A nanobody against the helical face of a cyanobacterial A/B barrel protein

The target was a stress-response A/B barrel domain-containing protein from Cyanophyceae. Its site was a helical surface where exposed leucines lay among charged and polar side chains.

Target sequence: MANSVHHIVLFELAAATGTAETQTIIEDGLTLLGAIPGVLKVDLGLKARSDRDVHIKDYQLALYVQLESNAALDTYGPHPNHQEFLKRHKSKWTKVQVVDFFGQ

Starting nanobody (VHH) sequence: QVQLVESGGGMVQPGGSLRLSCAASGFTFKDKGMSWVRRAPGKGPEWVSYIFGDGDGVIYADSVKGRFTISRDNAKNTLYLQMNSLKPEDTALYYCARLIRVKGRNVLYWGQGTQVTVSS

Backbone model:
Amino acid sequence: MANSVHHIVLFELAAATGTAETQTIIEDGLTLLGAIPGVLKVDLGLKARSDRDVHIKDYQLALYVQLESNAALDTYGPHPNHQEFLKRHKSKWTKVQVVDFFGQ
Amino acid sequence: QVQLVESGGGMVQPGGSLRLSCAASGFTFKDKGMSWVRRAPGKGPEWVSYIFGDGDGVIYADSVKGRFTISRDNAKNTLYLQMNSLKPEDTALYYCARLIRVKGRNVLYWGQGTQVTVSS
Repeated sequence: MANSVHHIVLFELAAATGTAETQTIIEDGLTLLGAIPGVLKVDLGLKARSDRDVHIKDYQLALYVQLESNAALDTYGPHPNHQEFLKRHKSKWTKVQVVDFFGQ
Repeated sequence: QVQLVESGGGMVQPGGSLRLSCAASGFTFKDKGMSWVRRAPGKGPEWVSYIFGDGDGVIYADSVKGRFTISRDNAKNTLYLQMNSLKPEDTALYYCARLIRVKGRNVLYWGQGTQVTVSS
């Protein structure tokens, strides 16, 4: 029995990345990543808050992807939609941190 | 107000071709990635193709790769879909679409659609 996988990515954006370009990243990502087979849900948005000591503070944009299985995560990475999204936008972030965990 | 108006649909035999157009207004077209989405009878929306705002980068669903070509003319605010080697399973209402932001939410916005019917 394969559990779903929750894929979370935190992006620290380059200083030159403005509000309009950030919105473009969001729109491209939601469209392209949401169309990948095995993706059950995608969301991509700005940091909501980081005012508590326990908050991670050094990111501006977060991606959430729910994948149907760990195998779906393996196909997600090399998928053309994902690769074209990265080719277009990866120069706009300076740091990426990832958390992957099994759904229950 | 954002408007997307699709045209160019019709009836064709299998193996035929059609070119769809989408006239866009109410936003800076050249800055926005655009999709074609289709809805076959009794089915939910299926993503077909995507093109980045400047036209440098196109992506297709596997079911249409090699047969369909997405393009855009940013001077005319127009999106295109050239459909070749059409099959009965391509029968659908075709929409051009983009995400817009409404009250803090990203919402898929699409026109009225243009009907493509492929049958002998």

All structures and rankings here came from computed models of the interface, and no affinity was measured. Residues are numbered sequentially along each chain, without an antibody scheme.

In the starting model, the binder's CDR2 residues Y50, F52 and I59 surrounded target L32, while L99 and N106 of CDR3 covered target L30. Binder K32 and R98 formed salt bridges with target E27, and binder D54 formed one with target R88. Framework W47 rested against target A35 and N81. Each mutant was made from and compared with the reference, meaning the best design up to that point.

The first mutant, G53P/R101K, ranked far worse than the start. Binder G53 in CDR2 had only grazed target R88, as R101 in CDR3 had target Q23, yet the mutant could not be placed reliably. Proline may have distorted the turn between binder F52 and D54, but the effects of the two substitutions could not be separated.

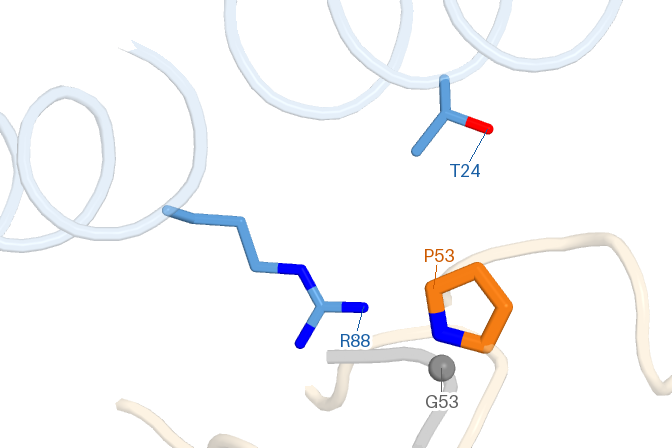
G53P is shown near target T24 and R88, with the old residue gray, the new one orange and target residues blue. Throughout, dashed lines are the polar contacts of just the one model drawn; the text counts only contacts that most of the models share.

R101N ranked better and became the reference. The asparagine, like the arginine, made only glancing contact with target Q23, and elsewhere binder I59 lost its packing against target N81. These contacts did not explain why a shorter, neutral side chain was favored.

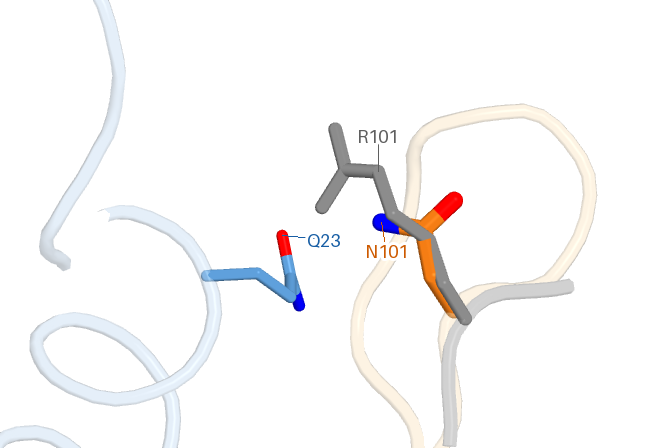
R101N is shown beside target Q23.

With I100E, also in CDR3, the modelled interface deteriorated. Neither residue kept a steady contact with the target, but the binder adopted a different pose. Exchanging a branched hydrocarbon for a carboxylate may have acted indirectly, through the shape or charge of the loop.

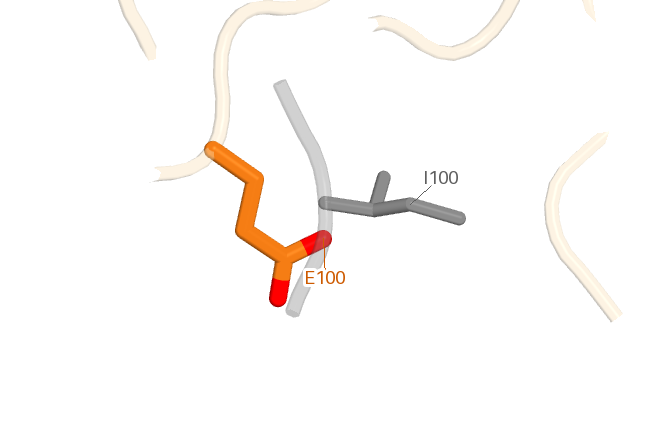
I100E is shown with the old binder laid onto the new pose and no target residue close enough to draw.

The CDR2 substitution D56E was predicted to bind more tightly and was carried forward. Aspartate had made a backbone hydrogen bond to target R88, whereas glutamate only brushed that residue. The negative charge stayed near the arginine on a side chain one methylene longer, but no new contact accounted for the gain.

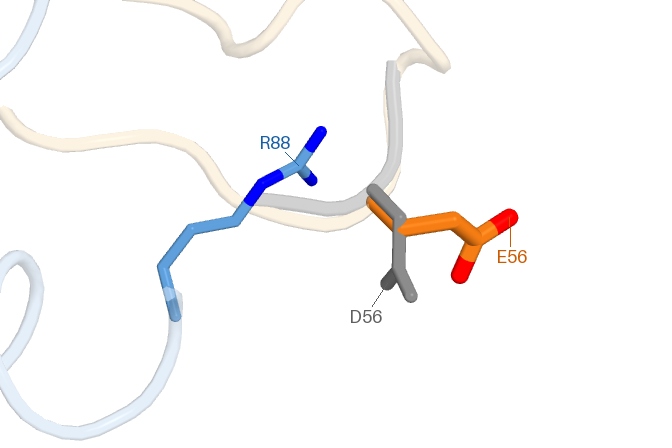
D56E is shown beside target R88.

F52M/L99T was expected to be a far weaker binder. Binder F52 had lain against target D28, L32 and R88, and L99 against target E27 and L30; with both replaced, no dependable pose emerged. Methionine lacks the flat ring and threonine is shorter and more polar than leucine, so either change could have undermined the packing.

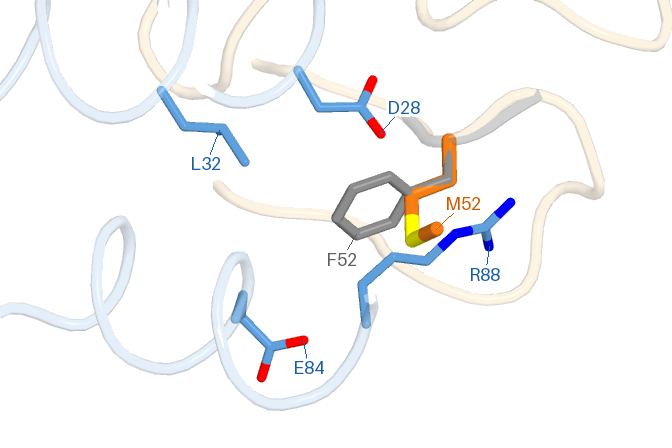
F52M is shown on the earlier design's pose, with target D28, L32, E84 and R88.

E56P ranked far worse. Proline made a backbone hydrogen bond to target R88 where glutamate had made only slight contact, so the contacts alone gave no reason for the decline. Losing a negative charge near the arginine, or constraining the CDR2 backbone, may have outweighed the bond.

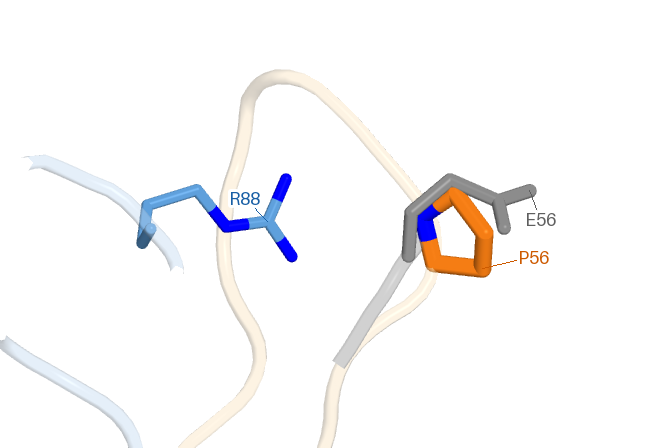
E56P is shown beside target R88.

The modelled interface deteriorated sharply with N106R in CDR3. Asparagine had both hydrogen-bonded to target Q23 and packed against target L30, and arginine preserved only the packing. A short amide probably matched the distance to the glutamine in a way that the long, charged side chain could not.

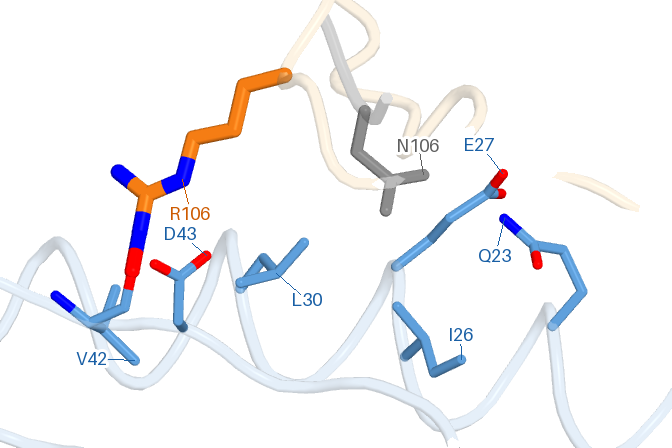
N106R is shown with target Q23, I26, E27, L30, V42 and D43.

I59M/N101R improved the modelled interface and became the reference, retaining E56 and restoring the original arginine at 101. Methionine met the same target residues as isoleucine, L32, N81 and E84, while binder residue 101 remained at the fringe of target Q23. The flexible, unbranched methionine may have fitted this partly polar patch more closely. Asparagine had earlier outranked arginine at 101, but I59M was never tested alone, so the gain could be assigned only to the pair.

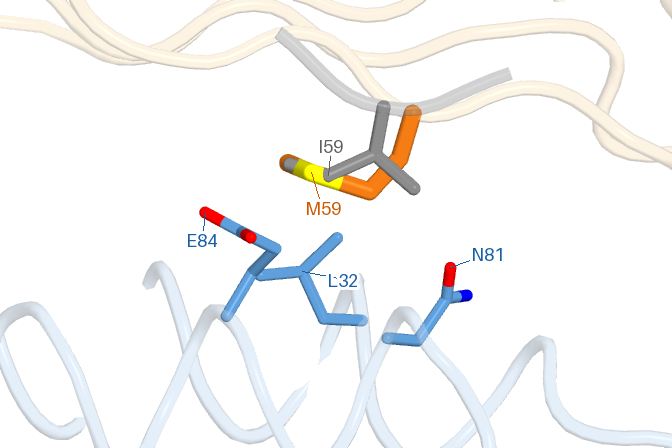
I59M is shown with target L32, N81 and E84.

Y50N was predicted to bind far more weakly. The CDR2 tyrosine had hydrogen-bonded to target D28 and packed against D28, T31 and L32, and its replacement left the pose uncertain. Asparagine can also donate a hydrogen bond, but presumably lacked both the reach and the broad surface of the ring.

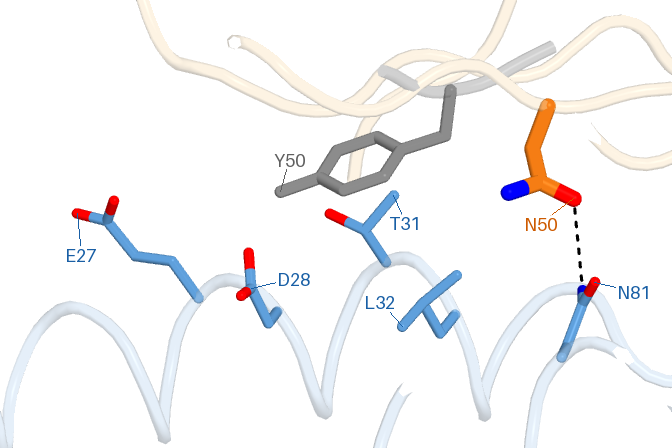
Y50N is shown with target E27, D28, T31, L32 and N81.

L99K ranked far below the reference. Leucine had rested on target E27 and L30, whereas the lysine mutant had no reliable placement. Although a nearby glutamate might seem to invite a positive charge, this position appeared to need nonpolar contact with the target leucine and the glutamate's methylene groups.

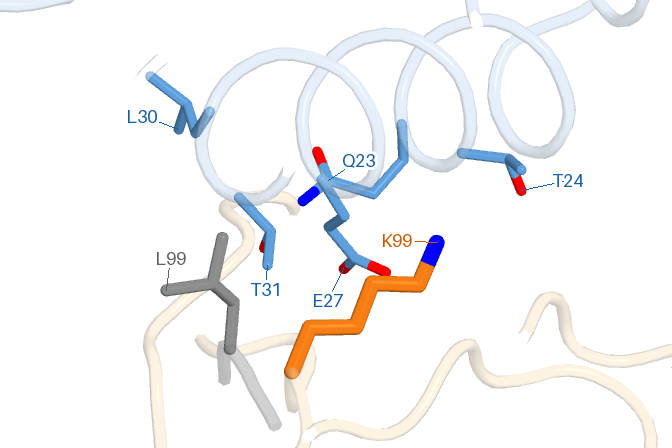
L99K is shown on the earlier design's pose, with target Q23, T24, E27, L30 and T31.

For Y50G, the prediction was much weaker binding. Glycine left no side chain to bond with target D28 or cover T31 and L32, and the model settled on no convincing complex. The substitution probably opened a gap in the interface and may also have loosened the binder's backbone.

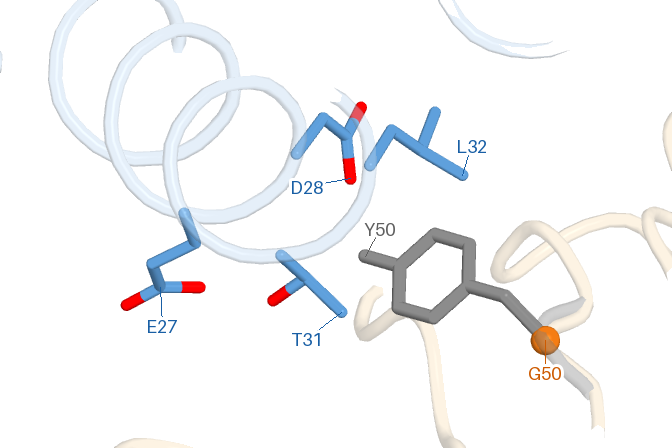
Y50G is shown on the earlier design's pose, with target E27, D28, T31 and L32.

The double mutant F52H/R98Y ranked far worse. In the reference, binder F52 packed against target D28, L32 and R88, while R98 in CDR3 by then only skimmed target E27. The mutant's pose was unresolved. A smaller, more polar ring at 52 and the loss of positive charge near the glutamate were both plausible causes.

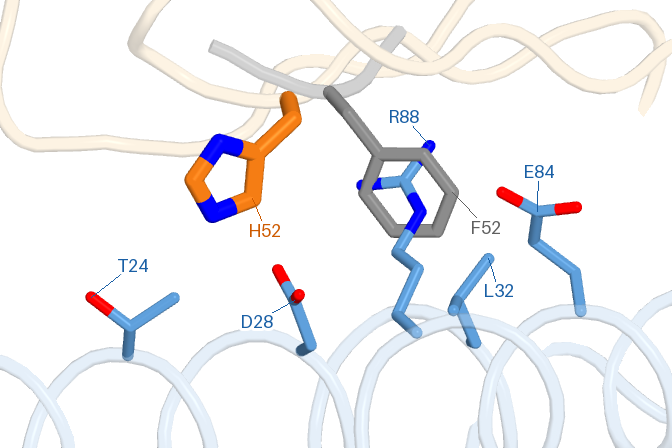
F52H is shown with target T24, D28, L32, E84 and R88.

F52E caused a large deterioration of the modelled interface. The phenyl ring's contacts with target D28, L32 and R88 gave way to an ill-defined complex. Glutamate could in principle have paired with the arginine, but it was probably a poor neighbor for the aspartate and a poor cover for the leucine. This single substitution showed that position 52 mattered on its own.

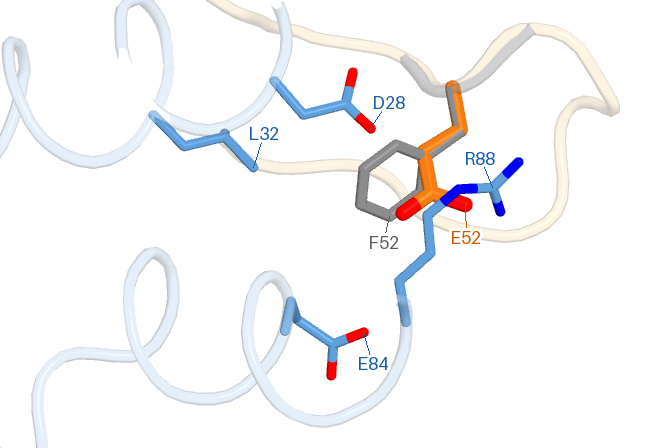
F52E is shown on the earlier design's pose, with target D28, L32, E84 and R88.

R101S was expected to be a much weaker binder. Serine gained backbone hydrogen bonds to target Q23 and E27, where arginine had scarcely reached Q23, but binder N106 lost its own bond to Q23. The same bond had disappeared with N106R, which suggested that the CDR3 arrangement supporting it was worth more than the new backbone contacts.

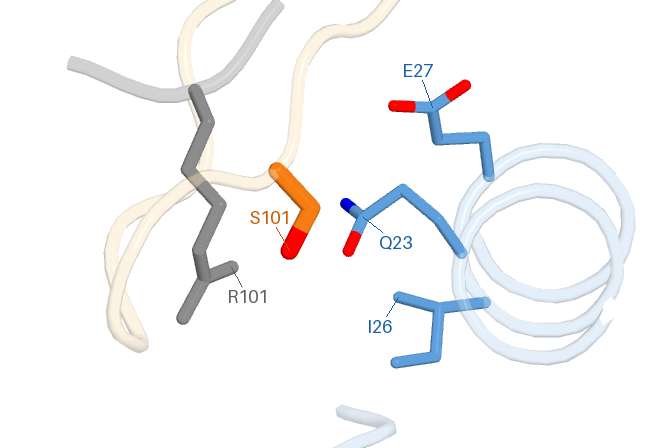
R101S is shown with target Q23, I26 and E27, the old binder laid onto the new pose.

Y50F ranked worse. Phenylalanine still packed against target T31 and L32, but lost both the hydrogen bond and the packing with target D28. Because the two residues differ only by a hydroxyl, this mutant isolated that group's contribution. The penalty was milder than for asparagine or glycine, implying that the ring had value of its own.

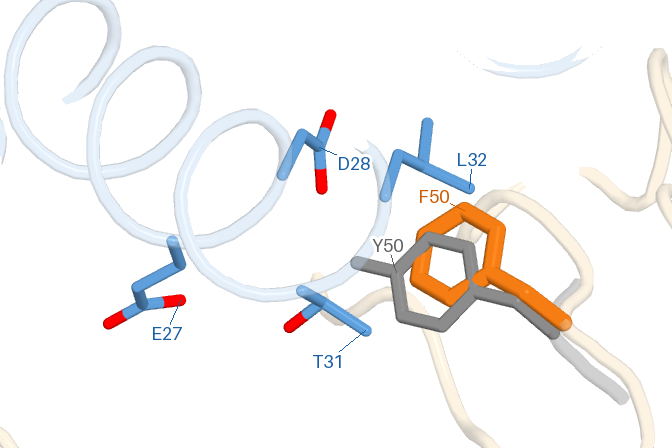
Y50F is shown with target E27, D28, T31 and L32.

With Y50A, predicted binding became far weaker. No trustworthy pose replaced the one in which tyrosine had engaged target D28, T31 and L32. Alanine lacks glycine's unusual backbone freedom, so the missing ring and hydroxyl were the simplest explanation for both results.

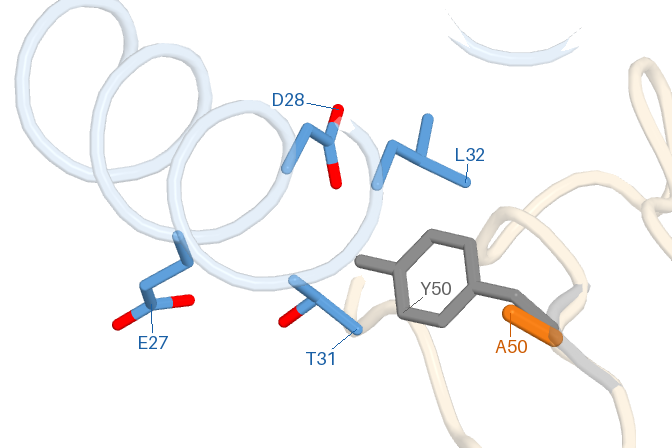
Y50A is shown on the earlier design's pose, with target E27, D28, T31 and L32.

E56W ranked far worse than the reference. Glutamate had made only marginal contact with target R88, yet the tryptophan mutant could not be positioned with confidence. The bulky indole may have crowded the edge of the interface, and, like proline, it removed an acidic group from the arginine's neighborhood.

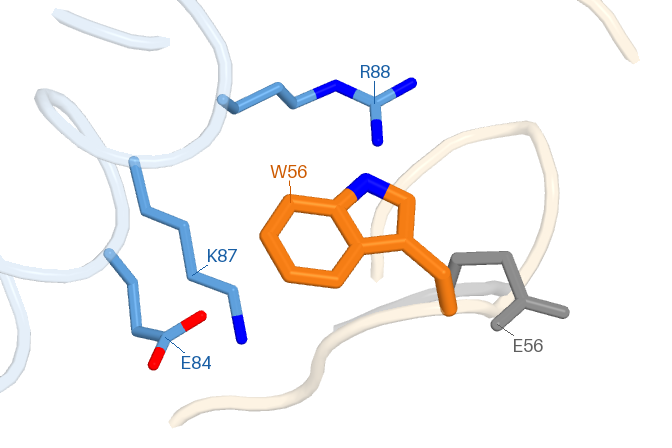
E56W is shown on the earlier design's pose, with target E84, K87 and R88.

L99P was predicted to bind much more weakly. Proline kept the packing against target E27 but no longer reached target L30, and it may also have bent CDR3. Together with the lysine result, this pointed to contact between the two leucines as a main role of binder position 99.

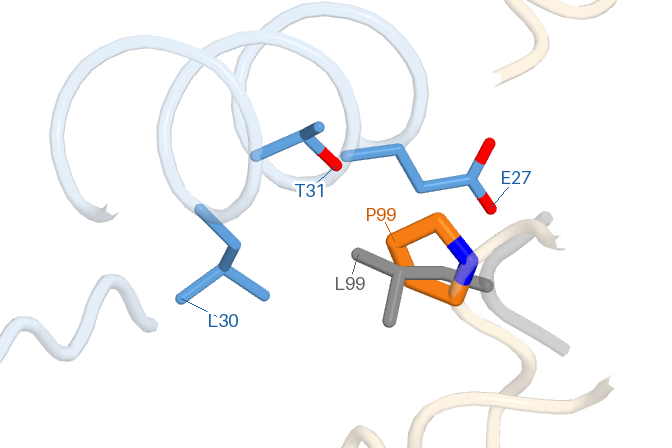
L99P is shown with target E27, L30 and T31.

The best design overall was therefore D56E/I59M relative to the start, position 101 having returned to arginine. It ranked far better than the starting nanobody, and its interface was predicted with confidence.

Final sequence: QVQLVESGGGMVQPGGSLRLSCAASGFTFKDKGMSWVRRAPGKGPEWVSYIFGDGEGVMYADSVKGRFTISRDNAKNTLYLQMNSLKPEDTALYYCARLIRVKGRNVLYWGQGTQVTVSS

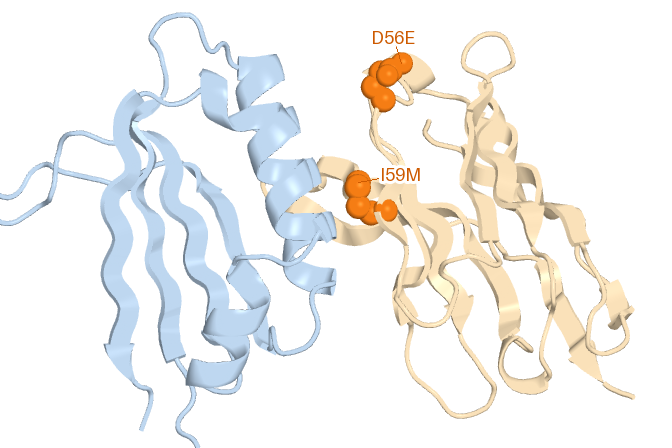
The whole final complex is shown with the target pale blue, the binder pale orange and the side chains changed by D56E/I59M as orange spheres.

The predictions favored a binder that covered target L30 and L32 with nonpolar side chains and supplied partners for the polar residues around them. In CDR2 this meant tyrosine at 50, with its ring on target T31 and L32 and its hydroxyl bonded to D28, and phenylalanine at 52, accompanied in the best design by methionine at 59. In CDR3 it meant leucine at 99 against target L30 and asparagine at 106 bonded to target Q23. Acidic residues suited the surroundings of target R88, with glutamate preferred at 56. The salt bridges from binder K32 to target E27 and binder D54 to target R88 persisted, as did the packing of framework W47, although none of these positions was varied.

The predictions disfavored small residues or loss of the hydroxyl at 50, glutamate at 52, lysine or proline at 99, proline or tryptophan at 56, and arginine at 106. They also penalized glutamate at 100 and serine at 101, so a position with little direct contact was not necessarily free to change.